# Side-chain replacements in a nanobody against a DUF2922 domain-containing protein

A binder at this site on a DUF2922 domain-containing protein must cover nonpolar side chains spread over helix, strand and loop, while accommodating the polar groups that lie among them. Any effect on binding described here, like every structure, is predicted by computation rather than measured.

Target sequence: MATTTKTLKLTFLNGEKKKNSITLGDALDNLTEEQVRQAMNTIASANVFEKDGVAYYETPQSASYVERTVSDIFNDGANSELASADKQD

Starting nanobody (VHH): QWQLVESGGGLVQAGGSLRLSCTASGFTVDDKLIGWYRQTAGNEREWVAFIYAYGLTYYADSVKGRFTISRDNAKNTVYLQMNSLKPEDTAVYYCAAYSDTTRRSSWGQGTPVTVSS

Predicted structure:
């Protein structure tokens, strides 16, 4: 059985015209161009992601879904995730 | 009027945990760009994490793996779970929500966090 993950990669130019990307794993996997452009414009216009006077995400450049498929040959650890749940935060 | 109220700050020893809350009124948190920031005296505020519509979350490198941003839409609240706290995490923590309409952020009052060694 194969497991496929799909992440959304958003690429911006920063304030120095260099590429900076955000990779998002929990994004909906069916966003339209309009929705993605709106999200990127909102992130850029908020201008709160800045370090040393340089905006990290100033100019939207591109966006893509990146799919990664893992086909396990075996995985002995897959069934152990519940063993210590009563000690979690 | 958009309002944000932070709570949950306090004094904690290094290695400890705190959960900050940011409760919103005047808007719903489920489709807004909401971030956590922190500021020490004499410095510019530093971005920590954001959450946006469509399940989008992202973290500053200094907190990745230790902090988790989440939201509870029924309570109109955004959380910052801070684990494995270090003295350098000491700051006043603010949440902010960005308005596309005004192109400005609305800020909460801040909640101080002190991490002692």
């Amino acid at each position: 059985m194969a497991t496929t993950t799909k992440t959304l990669k958003l690429t911006f130019l920063n304030g120095e015209k260099k590429k900076n990307s955000i990779t998002l794993g929990d994004a909906l996997d069916n966003l339209t161009e309009e929705q993605v452009r709106q999200a990127m414009n909102t992130i850029a216009s908020a201008n709160v992601f800045e370090k040393d006077g340089v905006a990290y995400y100033e100019t939207p450049q591109s966006a893509s879904y990146v799919e990664r498929t893992v086909s396990d040959i075996f995985n002995d650890g897959a069934n152990s995730e519940l063993a210590s749940a009563d000690k979690q935060d | 009027q958009w309002q944000l109220v932070e709570s949950g700050g306090g004094l904690v020893q290094a290695g400890g945990s705190l959960r900050l809350s940011c409760t919103a009124s005047g808007f719903t948190v489920d489709d807004k760009l909401i971030g956590w920031y922190r500021q020490t005296a004499g410095n510019e505020r530093e971005w920590v994490a954001f959450i946006y519509a469509y399940g989008l979350t992202y973290y500053a490198d200094s907190v990745k793996g230790r902090f988790t941003i989440s939201r509870d839409n029924a309570k109109n609240t955004v959380y910052l779970q801070m684990n494995s706290l270090k003295p350098e995490d000491t700051a006043v923590y603010y949440c902010a929500a960005y308005s596309d309409t005004t192109r400005r952020s609305s800020w909460g009052q801040g909640t101080p966090v002190t991490v002692s060694s």

Residues are numbered sequentially along each chain, without an antibody numbering scheme. Each mutant is built from and compared with the incumbent, the best design so far.

## Y98R

Y98R, in the binder's CDR3, is inferior to the starting design by the score. An aromatic ring gives way to a flexible cation, but neither design has a reliable pose, so contacts cannot explain the result.

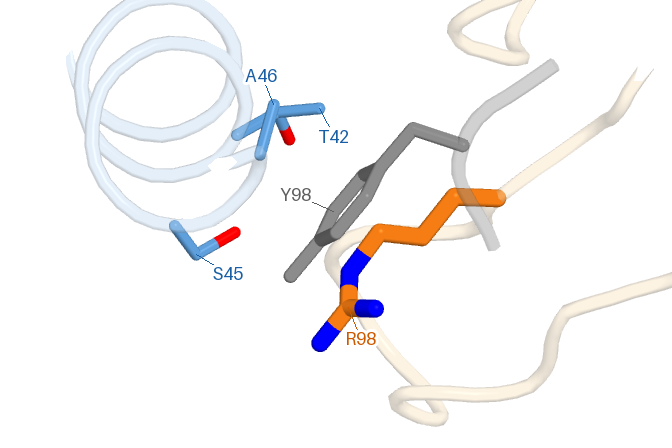
Y98R is shown near target Thr42, Ser45 and Ala46, with the old side chain gray, the new one orange and target residues blue. Throughout, dashed lines are the polar contacts of just the one model drawn; only those that persist from model to model count as bonds in the text.

## Y54N

The calculation disfavors Y54N in CDR2, and the starting design remains the incumbent. Asparagine offers less surface than tyrosine, although with both poses uncertain no lost contact can be identified.

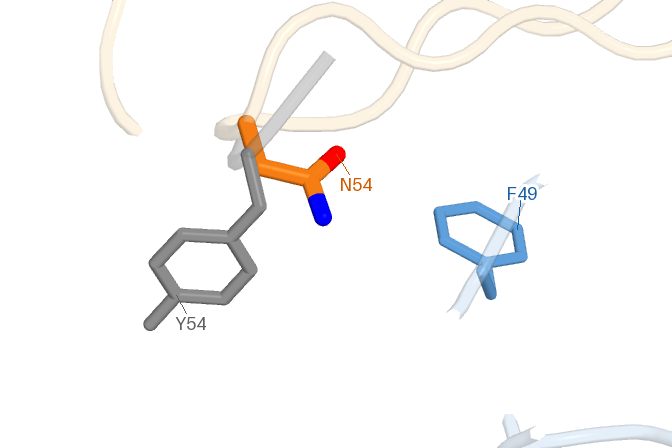
Y54N is shown with target Phe49, the old binder laid onto the new pose.

## T57A

T57A in CDR2 has a positive predicted effect and is carried forward. The binder now adopts a defined pose, in which Ala57 only grazes target Leu24. The benefit may therefore be indirect, perhaps through relief of the constraint imposed by a β-branched side chain.

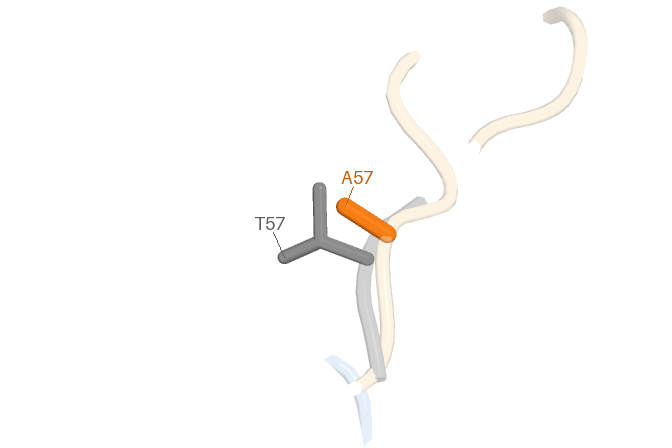
T57A is shown with no target residue close enough to be drawn.

## F50L

F50L in CDR2 is disfavored relative to the new incumbent. Binder Phe50 rests against target Ile22, Ile43 and Phe49, whereas the leucine mutant cannot be placed reliably. This nonpolar patch appears to suit a broad ring better than a smaller aliphatic group.

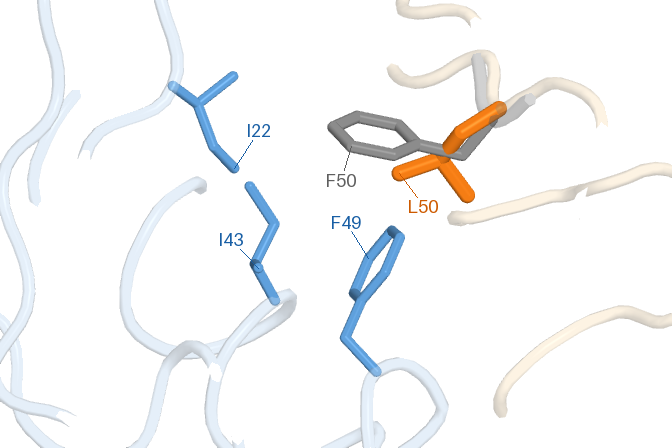
F50L is shown with target Ile22, Ile43 and Phe49.

## Y98I

The predicted effect of Y98I is negative. Binder Tyr98 lies against target Ser45 and Ala46 and hydrogen-bonds to both the backbone and side chain of Ser45. An isoleucine side chain can form neither bond, which may explain why the pose becomes uncertain.

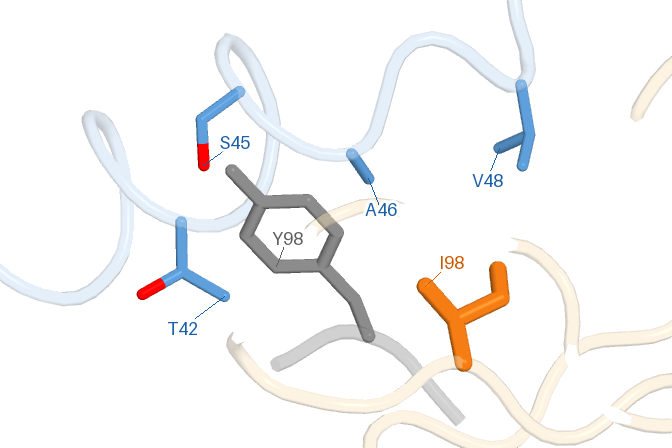
Y98I is shown with target Thr42, Ser45, Ala46 and Val48.

## Y52K

Y52K in CDR2 is far inferior by the score. Binder Tyr52 covers Ala39 and Thr42 on the target helix, and the lysine mutant has no dependable pose. These small residues plausibly offer a shelf for a ring but little compensation for burying a charge.

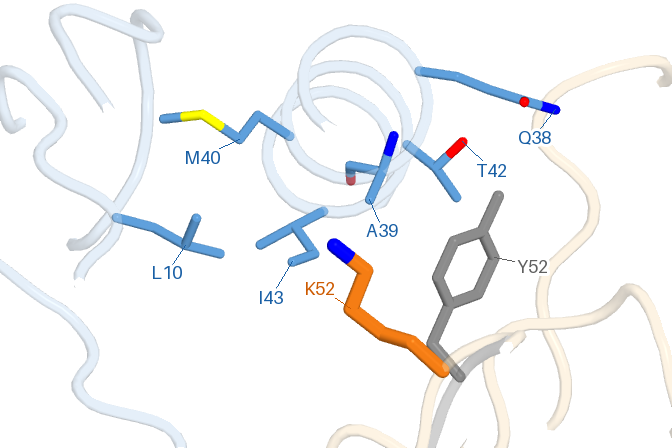
Y52K is laid onto the earlier pose beside target Leu10, Gln38, Ala39, Met40, Thr42 and Ile43.

## G55H

The calculation strongly favors G55H in CDR2, and this mutant becomes the incumbent. Binder Gly55 has only marginal contact with target Asp26 and Ala27, while His55 lies against Ala27 and Leu28. The imidazole probably fills space beside this target loop that glycine leaves empty.

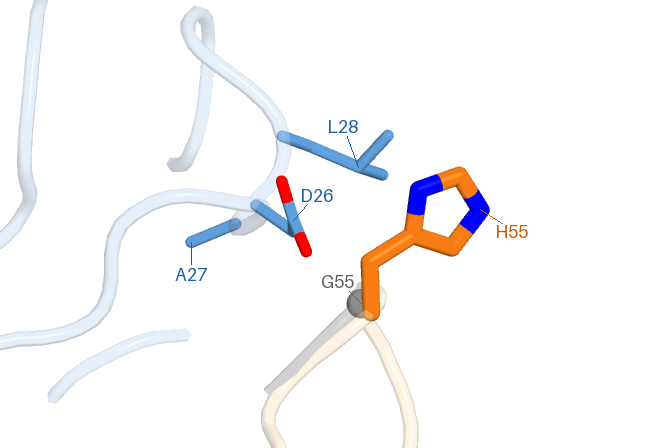
G55H is shown with target Asp26, Ala27 and Leu28.

## D100A

D100A in CDR3 is about neutral by the score and is not retained. Ala100 keeps the packing against target Thr42 but lacks the aspartate's hydrogen bond to it. Binder Leu33 and Trp47 also lose contact with target Thr42 and Val48, respectively. The hydrogen bond seems to contribute little overall, perhaps because it only repays the cost of desolvating the carboxylate.

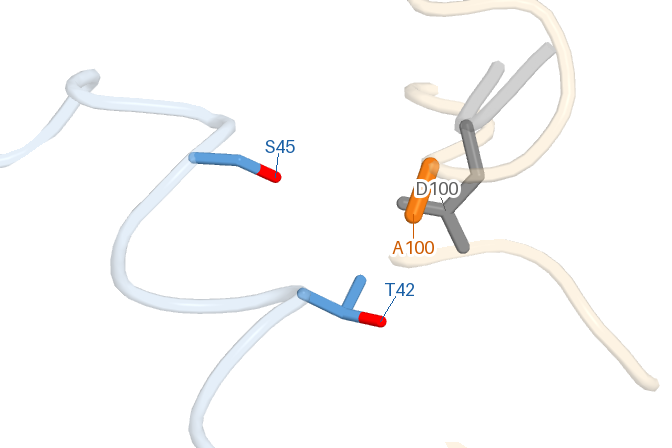
D100A is shown with target Thr42 and Ser45.

## I34V+Y52L

I34V+Y52L has a large negative predicted effect. Binder Ile34, in CDR1, makes no steady target contact, whereas Tyr52 covers target Ala39 and Thr42. Loss of that ring is the likelier cause of the mutant's uncertain pose, but the two replacements are not tested separately.

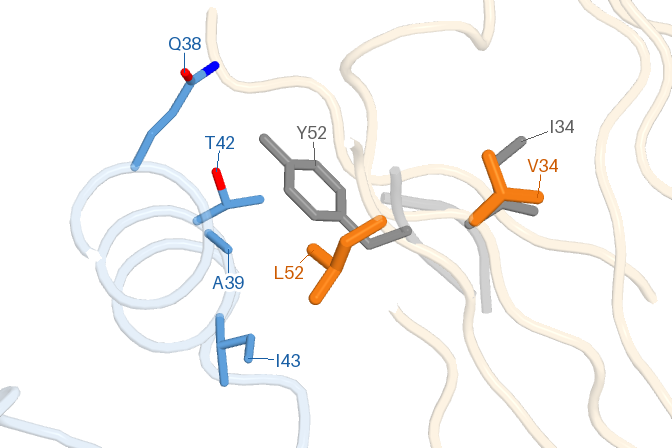
I34V+Y52L is shown with target Gln38, Ala39, Thr42 and Ile43.

## Y54L

Y54L is strongly disfavored by the calculation. Binder Tyr54 forms a main-chain hydrogen bond with target Leu28, contacts Leu31, Gln35 and Ala39, and hydrogen-bonds to Gln38. Leucine keeps only the Leu31 and Gln35 contacts.

Elsewhere, binder Tyr37 gains contact with target Val48, but binder Leu33 and Trp47 part from target Ile43 and Val48, and Tyr98 loses a hydrogen bond to target Ser45. Tyr54 may thus help to orient the whole interface.

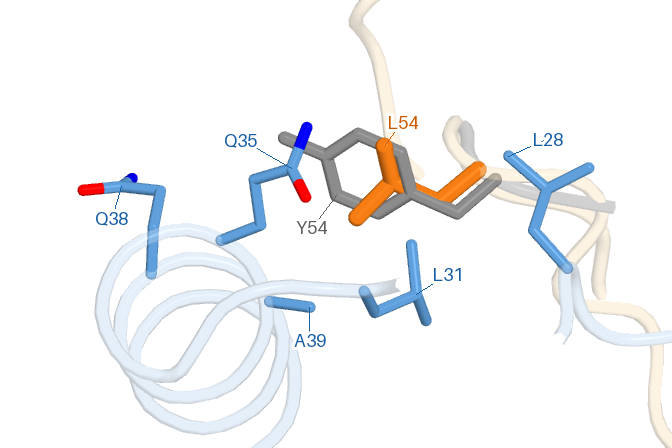
Y54L is shown with target Leu28, Leu31, Gln35, Gln38 and Ala39.

## Y54K

By the score, Y54K is far inferior to the incumbent. The tyrosine's network between target Leu28 and Ala39 gives way to an unreliable pose. Lysine can donate hydrogen bonds, but presumably cannot reproduce the packing of a rigid ring.

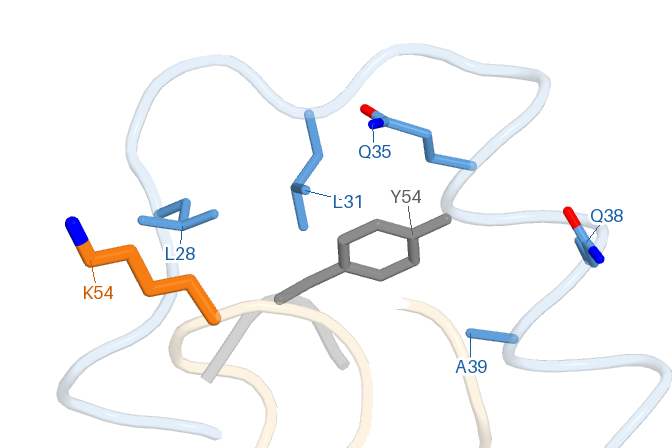
Y54K is shown with target Leu28, Leu31, Gln35, Gln38 and Ala39.

## Y52R+D100R

The calculation heavily disfavors Y52R+D100R. Both original binder residues touch target Thr42, and with two long cations in their place no pose is well defined. The result agrees with the other losses of Tyr52, although Arg100 may share responsibility.

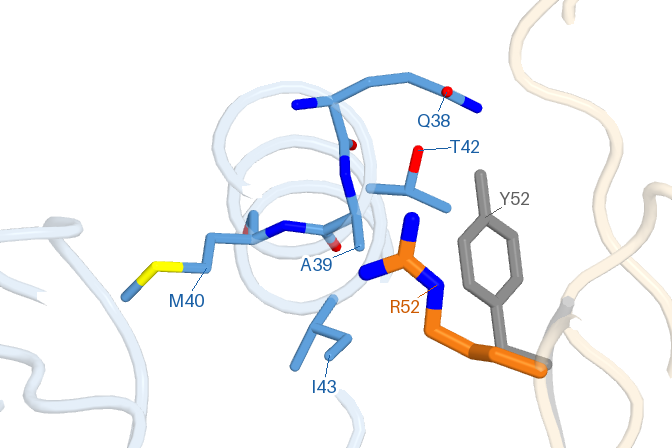
Y52R is laid onto the earlier pose beside target Gln38, Ala39, Met40, Thr42 and Ile43.

## L56I

L56I in CDR2 is superior by the score and is kept. Binder Leu56 touches target Leu24 and Ala27, while Ile56 touches only Leu24. Binder Phe50 and Tyr54 also lose contact with target Ile22 and Ala39, respectively. These losses do not explain the gain, which might reflect a backbone shape suited to β-branching.

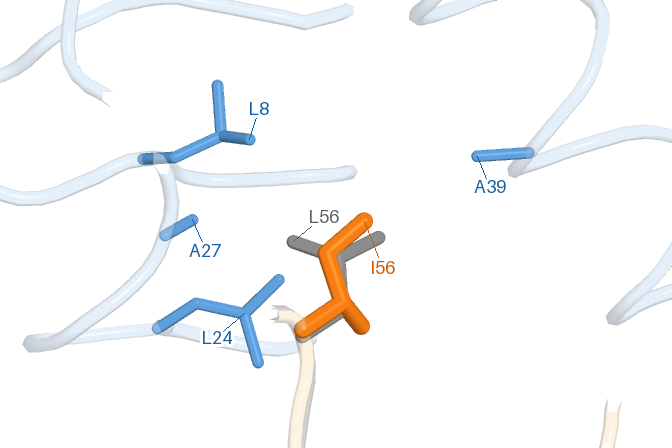
L56I is shown with target Leu8, Leu24, Ala27 and Ala39.

## L33Y

For L33Y in CDR1, the predicted effect is strongly negative. Binder Leu33 fits against Thr42 and Ile43 on the target helix, and the mutant lacks a trustworthy pose. Tyrosine is probably too bulky for this space.

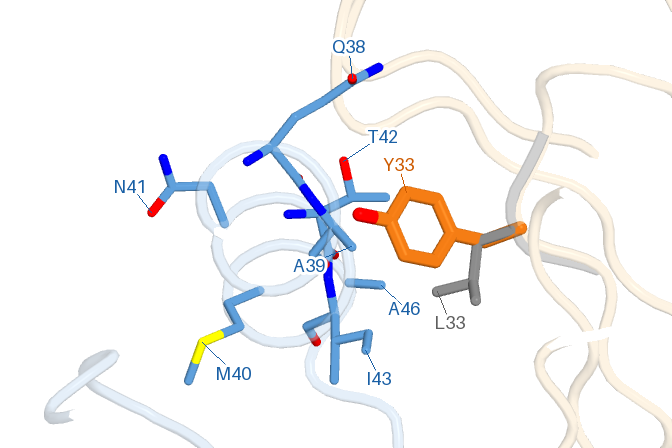
L33Y is laid onto the earlier pose beside target Gln38 through Ile43 and Ala46.

## Y54Q

Y54Q is far inferior by the score. In this incumbent, binder Tyr54 lies against target Leu28, Leu31 and Gln35 and retains its hydrogen bonds; with glutamine, placement is uncertain. Alongside the asparagine, leucine and lysine mutants, this suggests that neither polarity nor hydrophobicity alone substitutes for the phenol.

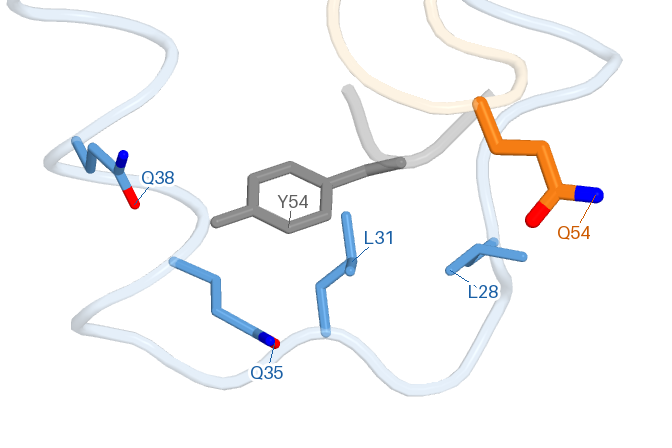
Y54Q is laid onto the earlier pose beside target Leu28, Leu31, Gln35 and Gln38.

## S99D+S105W

The CDR3 pair S99D+S105W is favored by the calculation and joins the incumbent. Neither serine contacts the target steadily, nor does Asp99. Trp105, however, covers target Ala46 and Val48 and hydrogen-bonds to the Ala46 backbone.

Binder Tyr37 gains a hydrogen bond to the target Val48 backbone and Tyr54 regains target Ala39, while Leu33 loses target Ile43. The indole, a broad surface with an NH donor, is a plausible source of the gain, but a contribution from Asp99 cannot be excluded.

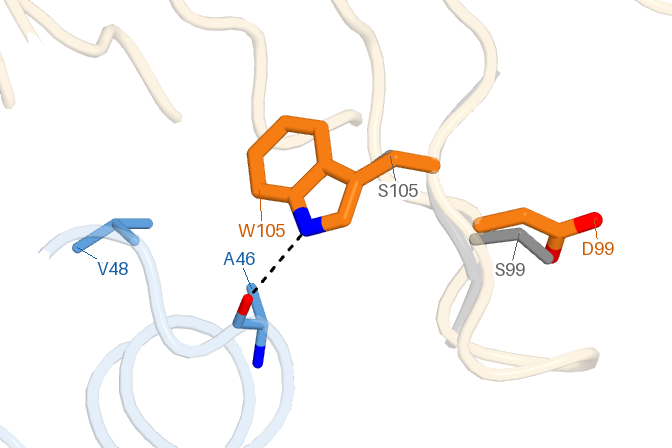
S99D+S105W is shown with target Ala46 and Val48.

## F50I+H55M

A large negative predicted effect follows from F50I+H55M in CDR2. Binder position 50 keeps target Val48 but trades Ile43 for Phe49, and position 55 keeps target Leu28 but loses Ala27. Binder Tyr37 loses its bond to the target backbone, while Tyr58 gains contact with target Phe49 and Asp100 a hydrogen bond to target Thr42. Removal of either ring, or both, could account for the decline.

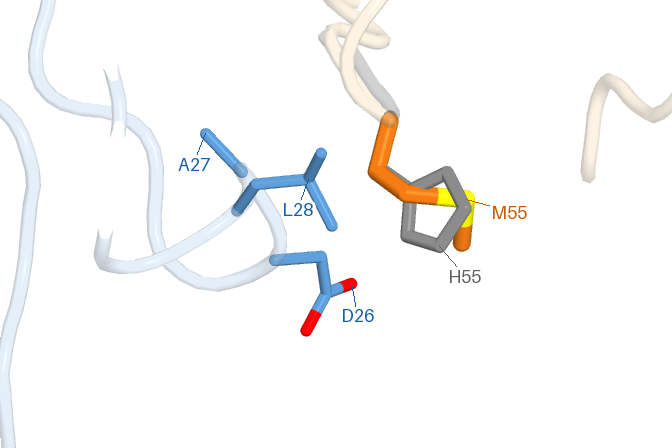
H55M is shown with target Asp26, Ala27 and Leu28.

## W105M

W105M is strongly disfavored, so the incumbent stands. Methionine still reaches target Val48 but loses both the packing and the backbone hydrogen bond at Ala46. Binder Tyr37 gains packing against target Val48, and Phe50 loses target Ile43. Because Asp99 is unchanged, this mutant supports a specific role for the indole.

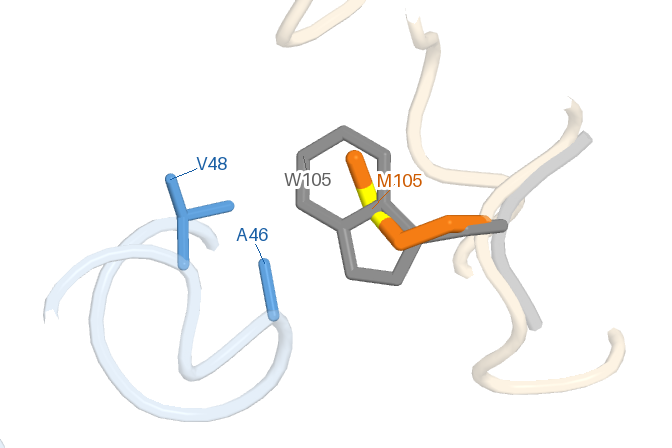
W105M is shown with target Ala46 and Val48.

## T57A+G55H+L56I+S99D+S105W

The best design of the series carries these replacements. It is far superior to the starting design by the score, and its interface is predicted with confidence.

Final sequence: QWQLVESGGGLVQAGGSLRLSCTASGFTVDDKLIGWYRQTAGNEREWVAFIYAYHIAYYADSVKGRFTISRDNAKNTVYLQMNSLKPEDTAVYYCAAYDDTTRRWSWGQGTPVTVSS

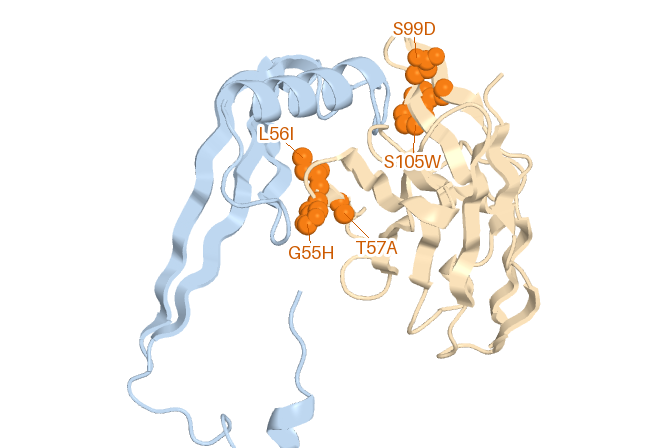
The whole final complex is shown with the target pale blue, the binder pale orange and side chains that differ from the start as orange spheres.

## What the predictions favor at this site

The predictions favor aromatic side chains that combine packing with hydrogen bonding. In CDR2, binder Tyr52 and Tyr54 cover the target helix and both bond to its Gln38, while His55 meets target Ala27 and Leu28. In CDR3, Tyr98 and Trp105 engage target Ser45 and Ala46, including their backbone groups.

Around these, the calculation prefers Phe50 against target Ile43 and Val48, Leu33 against target Thr42 and Val48, Ile56 against target Leu24, and a small alanine at binder position 57. Binder Tyr37, Trp47 and Tyr58 also contact the target in the model, but are never varied.

Replacements to avoid, on these predictions, are aliphatic or cationic residues at binder positions 52, 54 and 98, amides at 54, leucine at 50, methionine at 105 and a bulky tyrosine at 33.